# Designing a minibinder for MESMUL_09060

The target was nucleoid-associated protein MESMUL_09060 from Sutterellaceae.

Target sequence: MRGNINSLMAQAAKMQQNLQRLQSELANVEVTGEAGSGAVKVTMTCKYVCKQIQIDPSLYDEDRDMIEDLVTAAVNAALKEVERTTQERMKVATAGMPLPPGMRF

Starting binder: MSRDERIDRKLRELAERYQRAFAEEFRLKDVEIRVEREGDRFSLEIRLHVPGNPALARALVKLLATDVAAETVRIMREGRR

The predicted pose of the binder on its target:
């Protein structure tokens, strides 16, 4: 039984459609990063929209460097969750087939 | 103008300055920064549209979040005095 080029093209189109849908879904997937025992909380979408940064007012009297360090740490934690979540969603969307290492959203 | 109105104006001006600066520097069409205050608390939203370049989007959101949040805290702190 020989391969069918139409079947291959249909499979490729379905994969492209799944990846395009994933791109759209990632815009609505939210993750959270925290720092300072929860005194700074960052909520971010997997397309890097920062939906909310909340800072406990008890930190307002701290040095600017302390504020910047805690916000940076919370943002980094959120960005790490974006990467983890994106990879998990990609794995499902591609039926577990690995993507080339240079393929990113 | 009340103290709260003065603080809210400063936060709005902060957001607009950062929006303009980043849109011009990185040639972005859609940079939206919103700071909403409720009492002594605030919520900061940053929206960037950086098509086809997730590494740049990641770097810019981190830079903006850090600077704008620190400036917002400064304005909130000064408003209590």
């Amino acid at each position: 039984m020989r391969g069918n080029i139409n079947s291959l093209m249909a499979q490729a189109a379905k994969m492209q459609q799944n990846l395009q849908r994933l791109q759209s879904e990632l815009a609505n997937v939210e993750v959270t990063g925290e720092a300072g025992s929860g005194a700074v909380k960052v909520t971010m979408t997997c397309k890097y929209v920062c939906k909310q940064i909340q800072i406990d007012p008890s930190l307002y009297d701290e040095d600017r460097d302390m504020i910047e360090d805690l916000v940076t740490a919370a943002v980094n934690a959120a960005l790490k969750e974006v990467e983890r979540t994106t990879q998990e969603r990609m794995k499902v969307a591609t039926a577990g087939m690995p993507l080339p290492p240079g393929m990113r959203f | 103008m009340s103290r709260d109105e003065r603080i809210d104006r400063k936060l709005r001006e902060l957001a607009e300055r950062y929006q303009r600066a980043f849109a011009e520097e990185f040639r972005l069409k859609d940079v939206e920064i919103r700071v909403e205050r409720e009492g002594d608390r605030f919520s900061l939203e940053i929206r960037l549209h950086v098509p086809g370049n997730p590494a740049l989007a990641r770097a810019l959101v981190k830079l903006l979040a850090t600077d704008v949040a620190a400036e917002t805290v400064r304005i909130m702190r000064e408003g209590r005095r």

All structures and binding outcomes here were computed predictions, and none was measured.

## The binder's second helix and adjoining loop

The first design mutated the binder with R41->E/K62->P/A69->L. R41 had rested on target P57, K62 had touched target V75 and hydrogen-bonded to N76, and A69 had met target V71. On this prediction, the mutations would make binding far weaker. No reliable pose emerged. Proline disrupts helices, making it a plausible but unproven culprit.

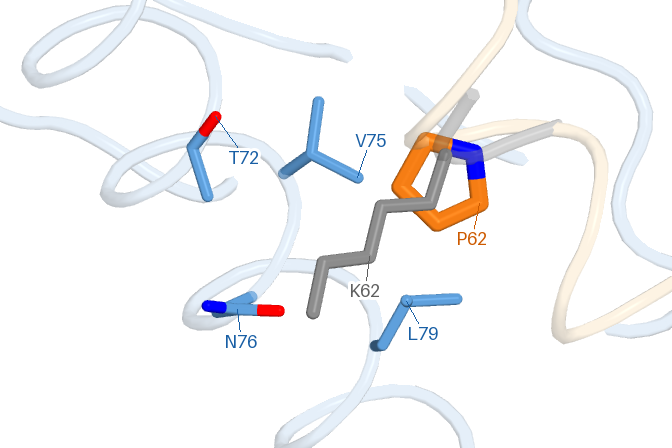
K62->P overlaid on the earlier pose near target T72, V75, N76 and L79, with the old side chain gray, the new orange and target residues blue. These views use one predicted model apiece and draw its polar contacts as dashes; the text goes by what most predictions agree on, which may be fewer bonds.

Next came R47->V/P54->L/A70->E. R47 had touched target V49, P54 had grazed Y48 and R104, and A70 had sat against R64 and E68. The predicted consequence was greatly weakened binding. The binder found no convincing position, perhaps because glutamate crowded the similarly charged target E68.

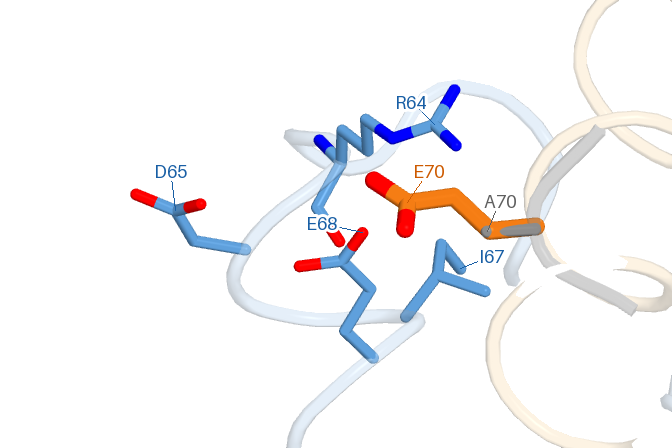
A70->E on the earlier pose, beside target R64, D65, I67 and E68.

In D40->W/R80->H, the loop residue D40 had touched target P57 and made a backbone hydrogen bond to Y60, while R80 had formed a salt bridge with target D61. What the pair did, basically, was boost predicted binding, and it was carried forward. W40 kept the old contacts and also packed against Y60, whereas H80 made no lasting contact. The added aromatic packing may have outweighed the lost bridge.

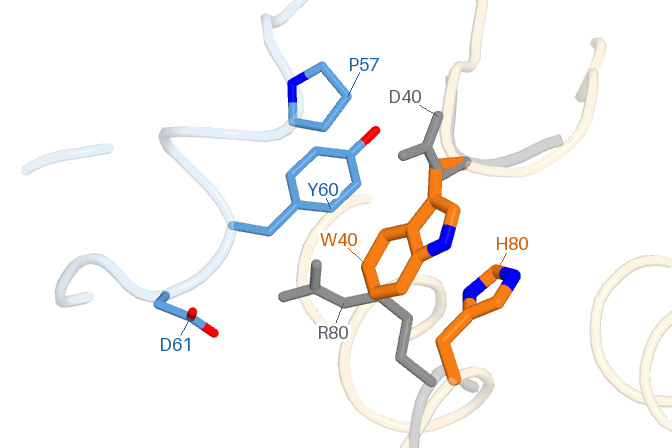
D40->W/R80->H with target P57, Y60 and D61.

## The strand edge and neighboring helix contacts

S43->G/K62->L/A69->S was made on this new best design. S43 had hydrogen-bonded to target Q52, K62 had met V75 and N76, and A69 had touched V71. By the prediction, binding would be much weaker, and no dependable pose remained. Glycine could have loosened the strand, or serine could have suited the nonpolar V71 poorly.

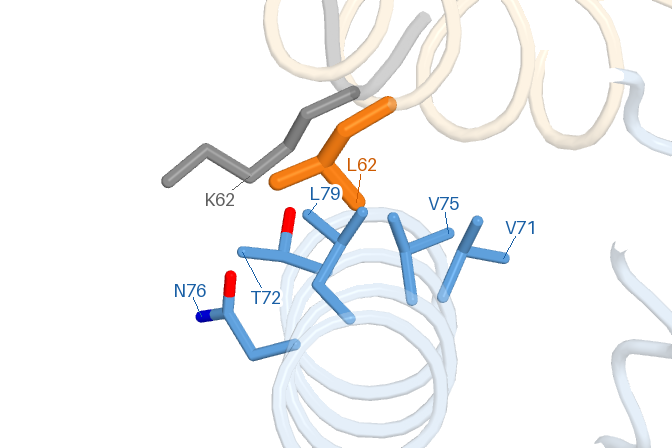
K62->L on the earlier pose, near target V71, T72, V75, N76 and L79.

L44->N/E71->K/R77->Y followed. L44 had both paired backbones with target I53 and packed against it, E71 had formed a salt bridge with target R64, and R77 had hydrogen-bonded to the backbone of target Y60 and E62. The computed result was sharply weakened binding, with no trustworthy pose. A polar group against isoleucine and a positive charge beside arginine were both plausible liabilities.

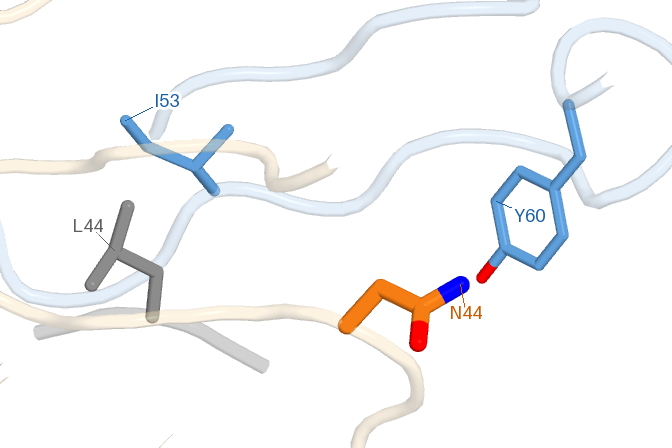
L44->N on the earlier pose, with target I53 and Y60.

Before E45->D/V61->S/D67->G, E45 had lain against target K51 and V61 against M44, while D67 had bridged to target R64 near E68. The mutations greatly reduced predicted binding and left the pose uncertain. Serine probably gave up hydrophobic packing, and glycine may have destabilized the helix.

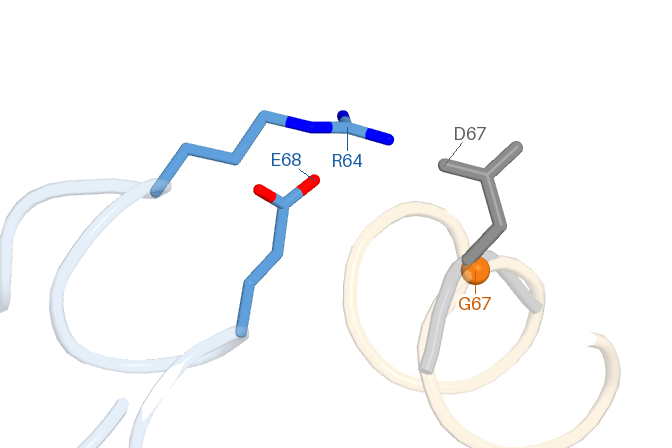
D67->G on the earlier pose, by target R64 and E68.

S43->T/E45->Q altered the strand residues that had met target Q52 and K51. On this prediction, the pair would make binding far weaker. No credible pose was found. Losing a negative charge beside K51 may have mattered, but the contacts did not explain so large an effect.

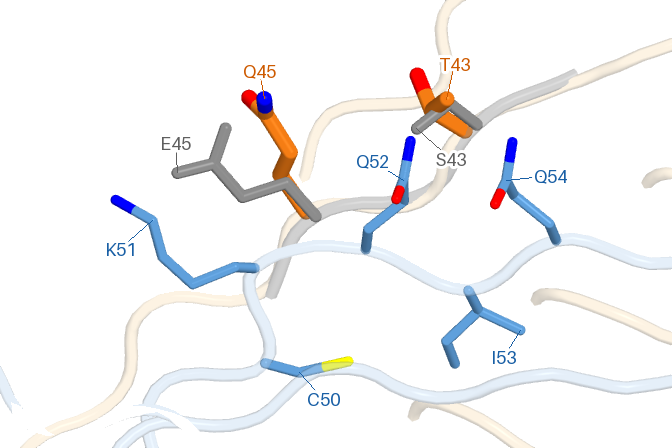
S43->T/E45->Q on the earlier pose, along target C50, K51, Q52, I53 and Q54.

In R41->N/S43->R/R58->L, R41 had touched target P57 and S43 had bonded to Q52. R58 had packed against target Y48 and L79, also hydrogen-bonding to Y48. The expected consequence was severely weakened binding, without a settled pose. Leucine could not supply that hydrogen bond, though either strand mutation might have been responsible.

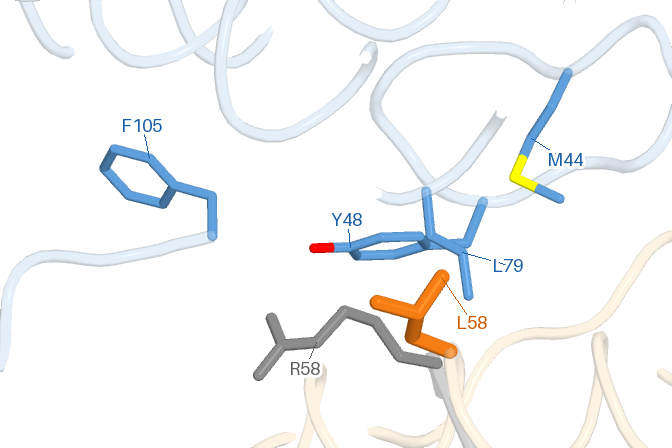
R58->L on the earlier pose, among target M44, Y48, L79 and F105.

## The face against the target's helix

D4->E/K62->L/H80->R changed two residues with no stable target contact, along with the lysine that had met target V75 and N76. In the model, these mutations boosted binding, and this became the best design so far. L62 packed against target T72, V75 and N76, and R80 regained its salt bridge with D61. E4 stayed clear of the target, while W40 lost its packing on P57 and Y60. The leucine, the restored bridge or both probably helped. Since leucine was tolerated here, S43->G and A69->S became the likelier causes of the earlier loss that included it.

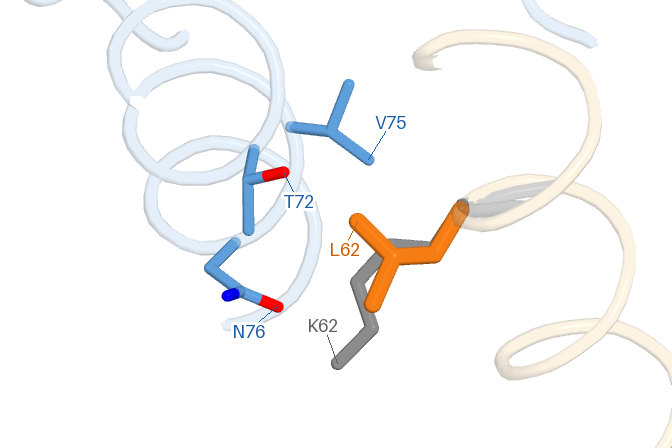
K62->L with target T72, V75 and N76.

In T66->S/R77->L, T66 had touched target E68 and hydrogen-bonded to T72, and R77 had bonded to the backbone of target Y60. The prediction was that binding would be far weaker, with no reliable pose. Serine lacked threonine's methyl group and leucine had no side-chain hydrogen-bond donor, and either loss could have counted.

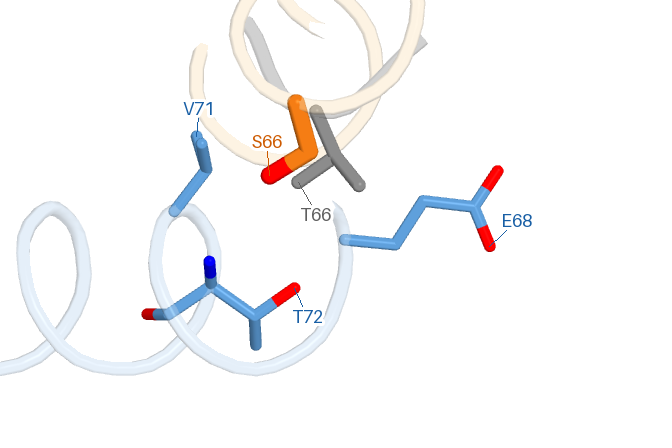
T66->S on the earlier pose, near target E68, V71 and T72.

A57->V/V73->A enlarged a residue lying against target Y48 and shrank one touching target Y60 and I67. The predicted consequence was greatly weakened binding. The pose became doubtful, possibly through crowding at one position or a hydrophobic gap at the other.

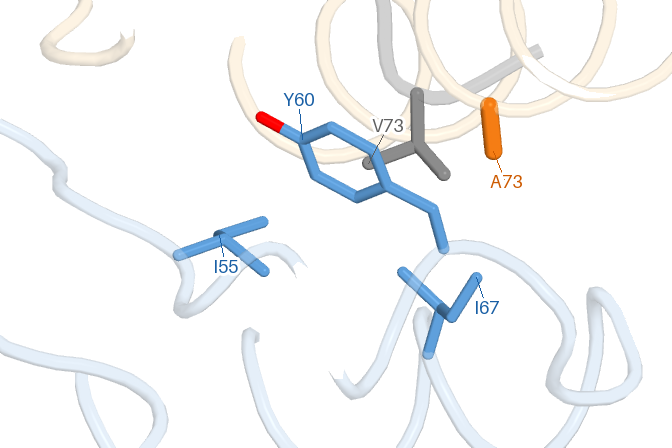
V73->A on the earlier pose, facing target I55, Y60 and I67.

Next was L62->M/T66->A/E71->K. L62 had covered target T72, V75 and N76, T66 had met E68 and T72, and E71 had bridged to R64. What these did was sharply reduce predicted binding, leaving no convincing pose. Lysine again faced the positive target R64, and alanine probably offered too little packing surface.

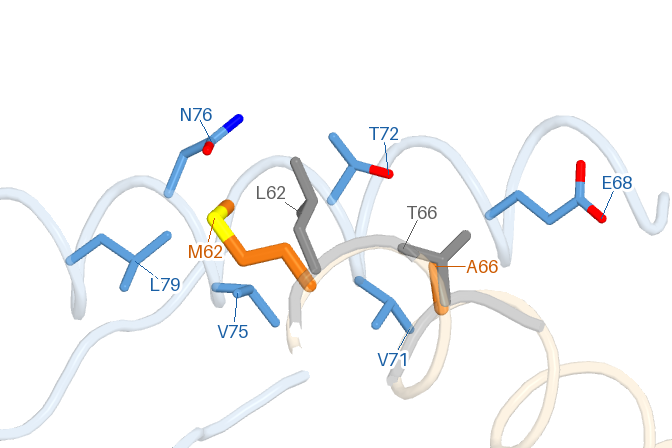
L62->M/T66->A on the earlier pose, with target E68, V71, T72, V75, N76 and L79.

T66->V/D67->E replaced the threonine that had touched target E68 and bonded to T72, and the aspartate lying near E68. On this prediction, the pair would make binding stronger, and both were kept. V66 packed against target E68, V71 and T72, while E67 formed a salt bridge with R64 despite remaining near E68. Binder L62 stopped touching N76, and E71 lost its packing on R64 but kept its bridge. Valine's nonpolar branch and glutamate's longer reach were both plausible contributors, and the hydrogen bond to T72 appeared dispensable.

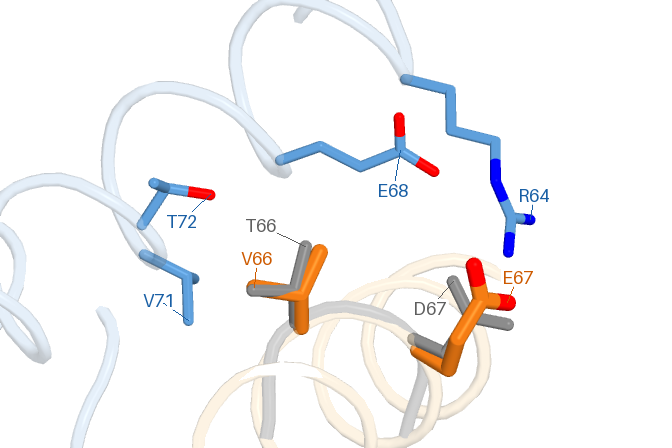
T66->V/D67->E with target R64, E68, V71 and T72.

## Around target R64 and the flanking contacts

A65->G/E67->K was made on that design. A65 had only brushed target I53, V71 and V75, and E67 had bridged to R64. The computed consequence was much weaker binding. G65 made no lasting contact, and K67 instead touched target L8, outside the usual site. Repulsion from R64, or a helix loosened by glycine, may have shifted the pose.

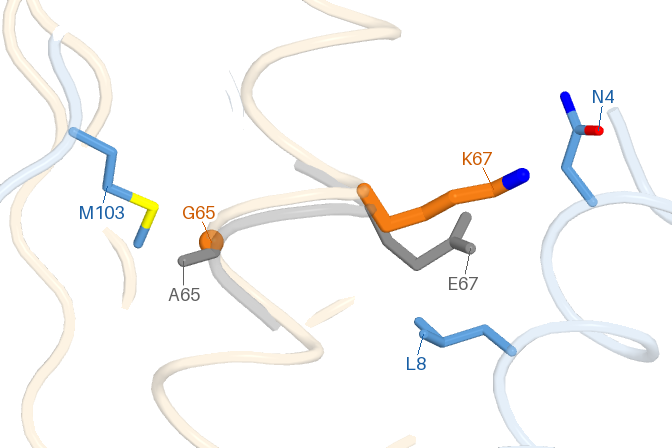
E67->K/A65->G with the old binder overlaid on the new pose, near target N4, L8 and M103.

Before L44->W/A70->L/R80->L, L44 had paired with target I53, A70 had touched R64, and R80 had met Y60 and D61. Basically, the mutations cut predicted binding drastically. W44 kept its I53 contacts and added a backbone bond to target Q52, L70 reached R64, I67 and E68, and binder E45 gained a salt bridge with K51. However, L80 lost contact and binder E67 lost its bridge to R64. The bulkier residues may have displaced interactions worth more than those they added.

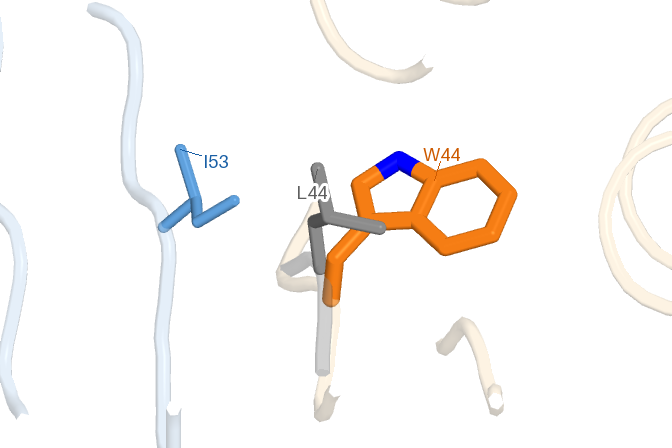
L44->W beside target I53.

In E45->A/A70->T/E71->N, E45 had packed against target K51, A70 had touched R64, and E71 had bridged to R64. By the prediction, binding would be weaker. A45 only grazed target C50 and K51, T70 touched R64 and E68, and N71 made no stable contact. Removing acids beside two positive target residues was a likely cost.

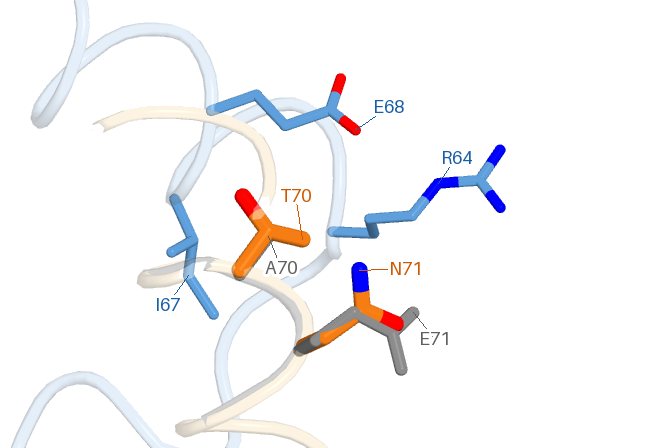
A70->T/E71->N with target R64, I67 and E68.

R58->F/A70->E changed the arginine lying against target Y48 and L79, and the alanine against R64. The predicted consequence was greatly weakened binding, with no dependable pose. Glutamate may again have sat poorly near target E68, though the rigid phenylalanine could also have been a misfit.

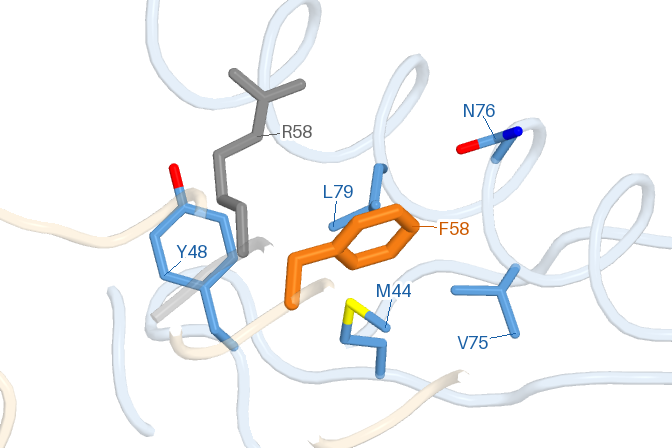
R58->F on the earlier pose, among target M44, Y48, V75, N76 and L79.

## What the target wants

The best design overall carried D4->E/D40->W/K62->L/T66->V/D67->E, with R80 restored. It had a confidently modelled interface and was predicted to bind far more strongly than the start.

Final binder: MSREERIDRKLRELAERYQRAFAEEFRLKDVEIRVEREGWRFSLEIRLHVPGNPALARALVLLLAVEVAAETVRIMREGRR

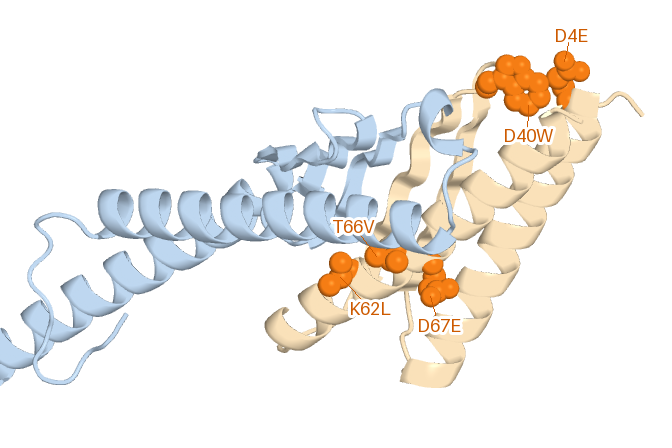
The whole final complex, with the target pale blue, the binder pale orange and side chains differing from the start as orange spheres.

The predictions favored a binder strand pairing through L44 and I46 with target I53 and C50, with S43 facing target Q52 and E45 facing K51. They favored nonpolar side chains at binder F42 and V73 against target I55 and Y60, V61 against M44, and L62 and V66 against the target helix around V71, T72 and V75. Binder A57, A69 and A70 appeared best left small.

The preferred charges were glutamates at binder 67 and 71 for target R64, and arginine at 80 for target D61. Arginines at 58 and 77 were also retained, meeting target Y48 and the backbone near Y60. W40 was compatible, though its packing did not persist.

The predictions disfavored lysine facing target R64, proline or glycine within the contact helix, shrinking the hydrophobic contacts, and enlarging binder position 70. Because every design combined mutations, these preferences remained inferences about individual positions.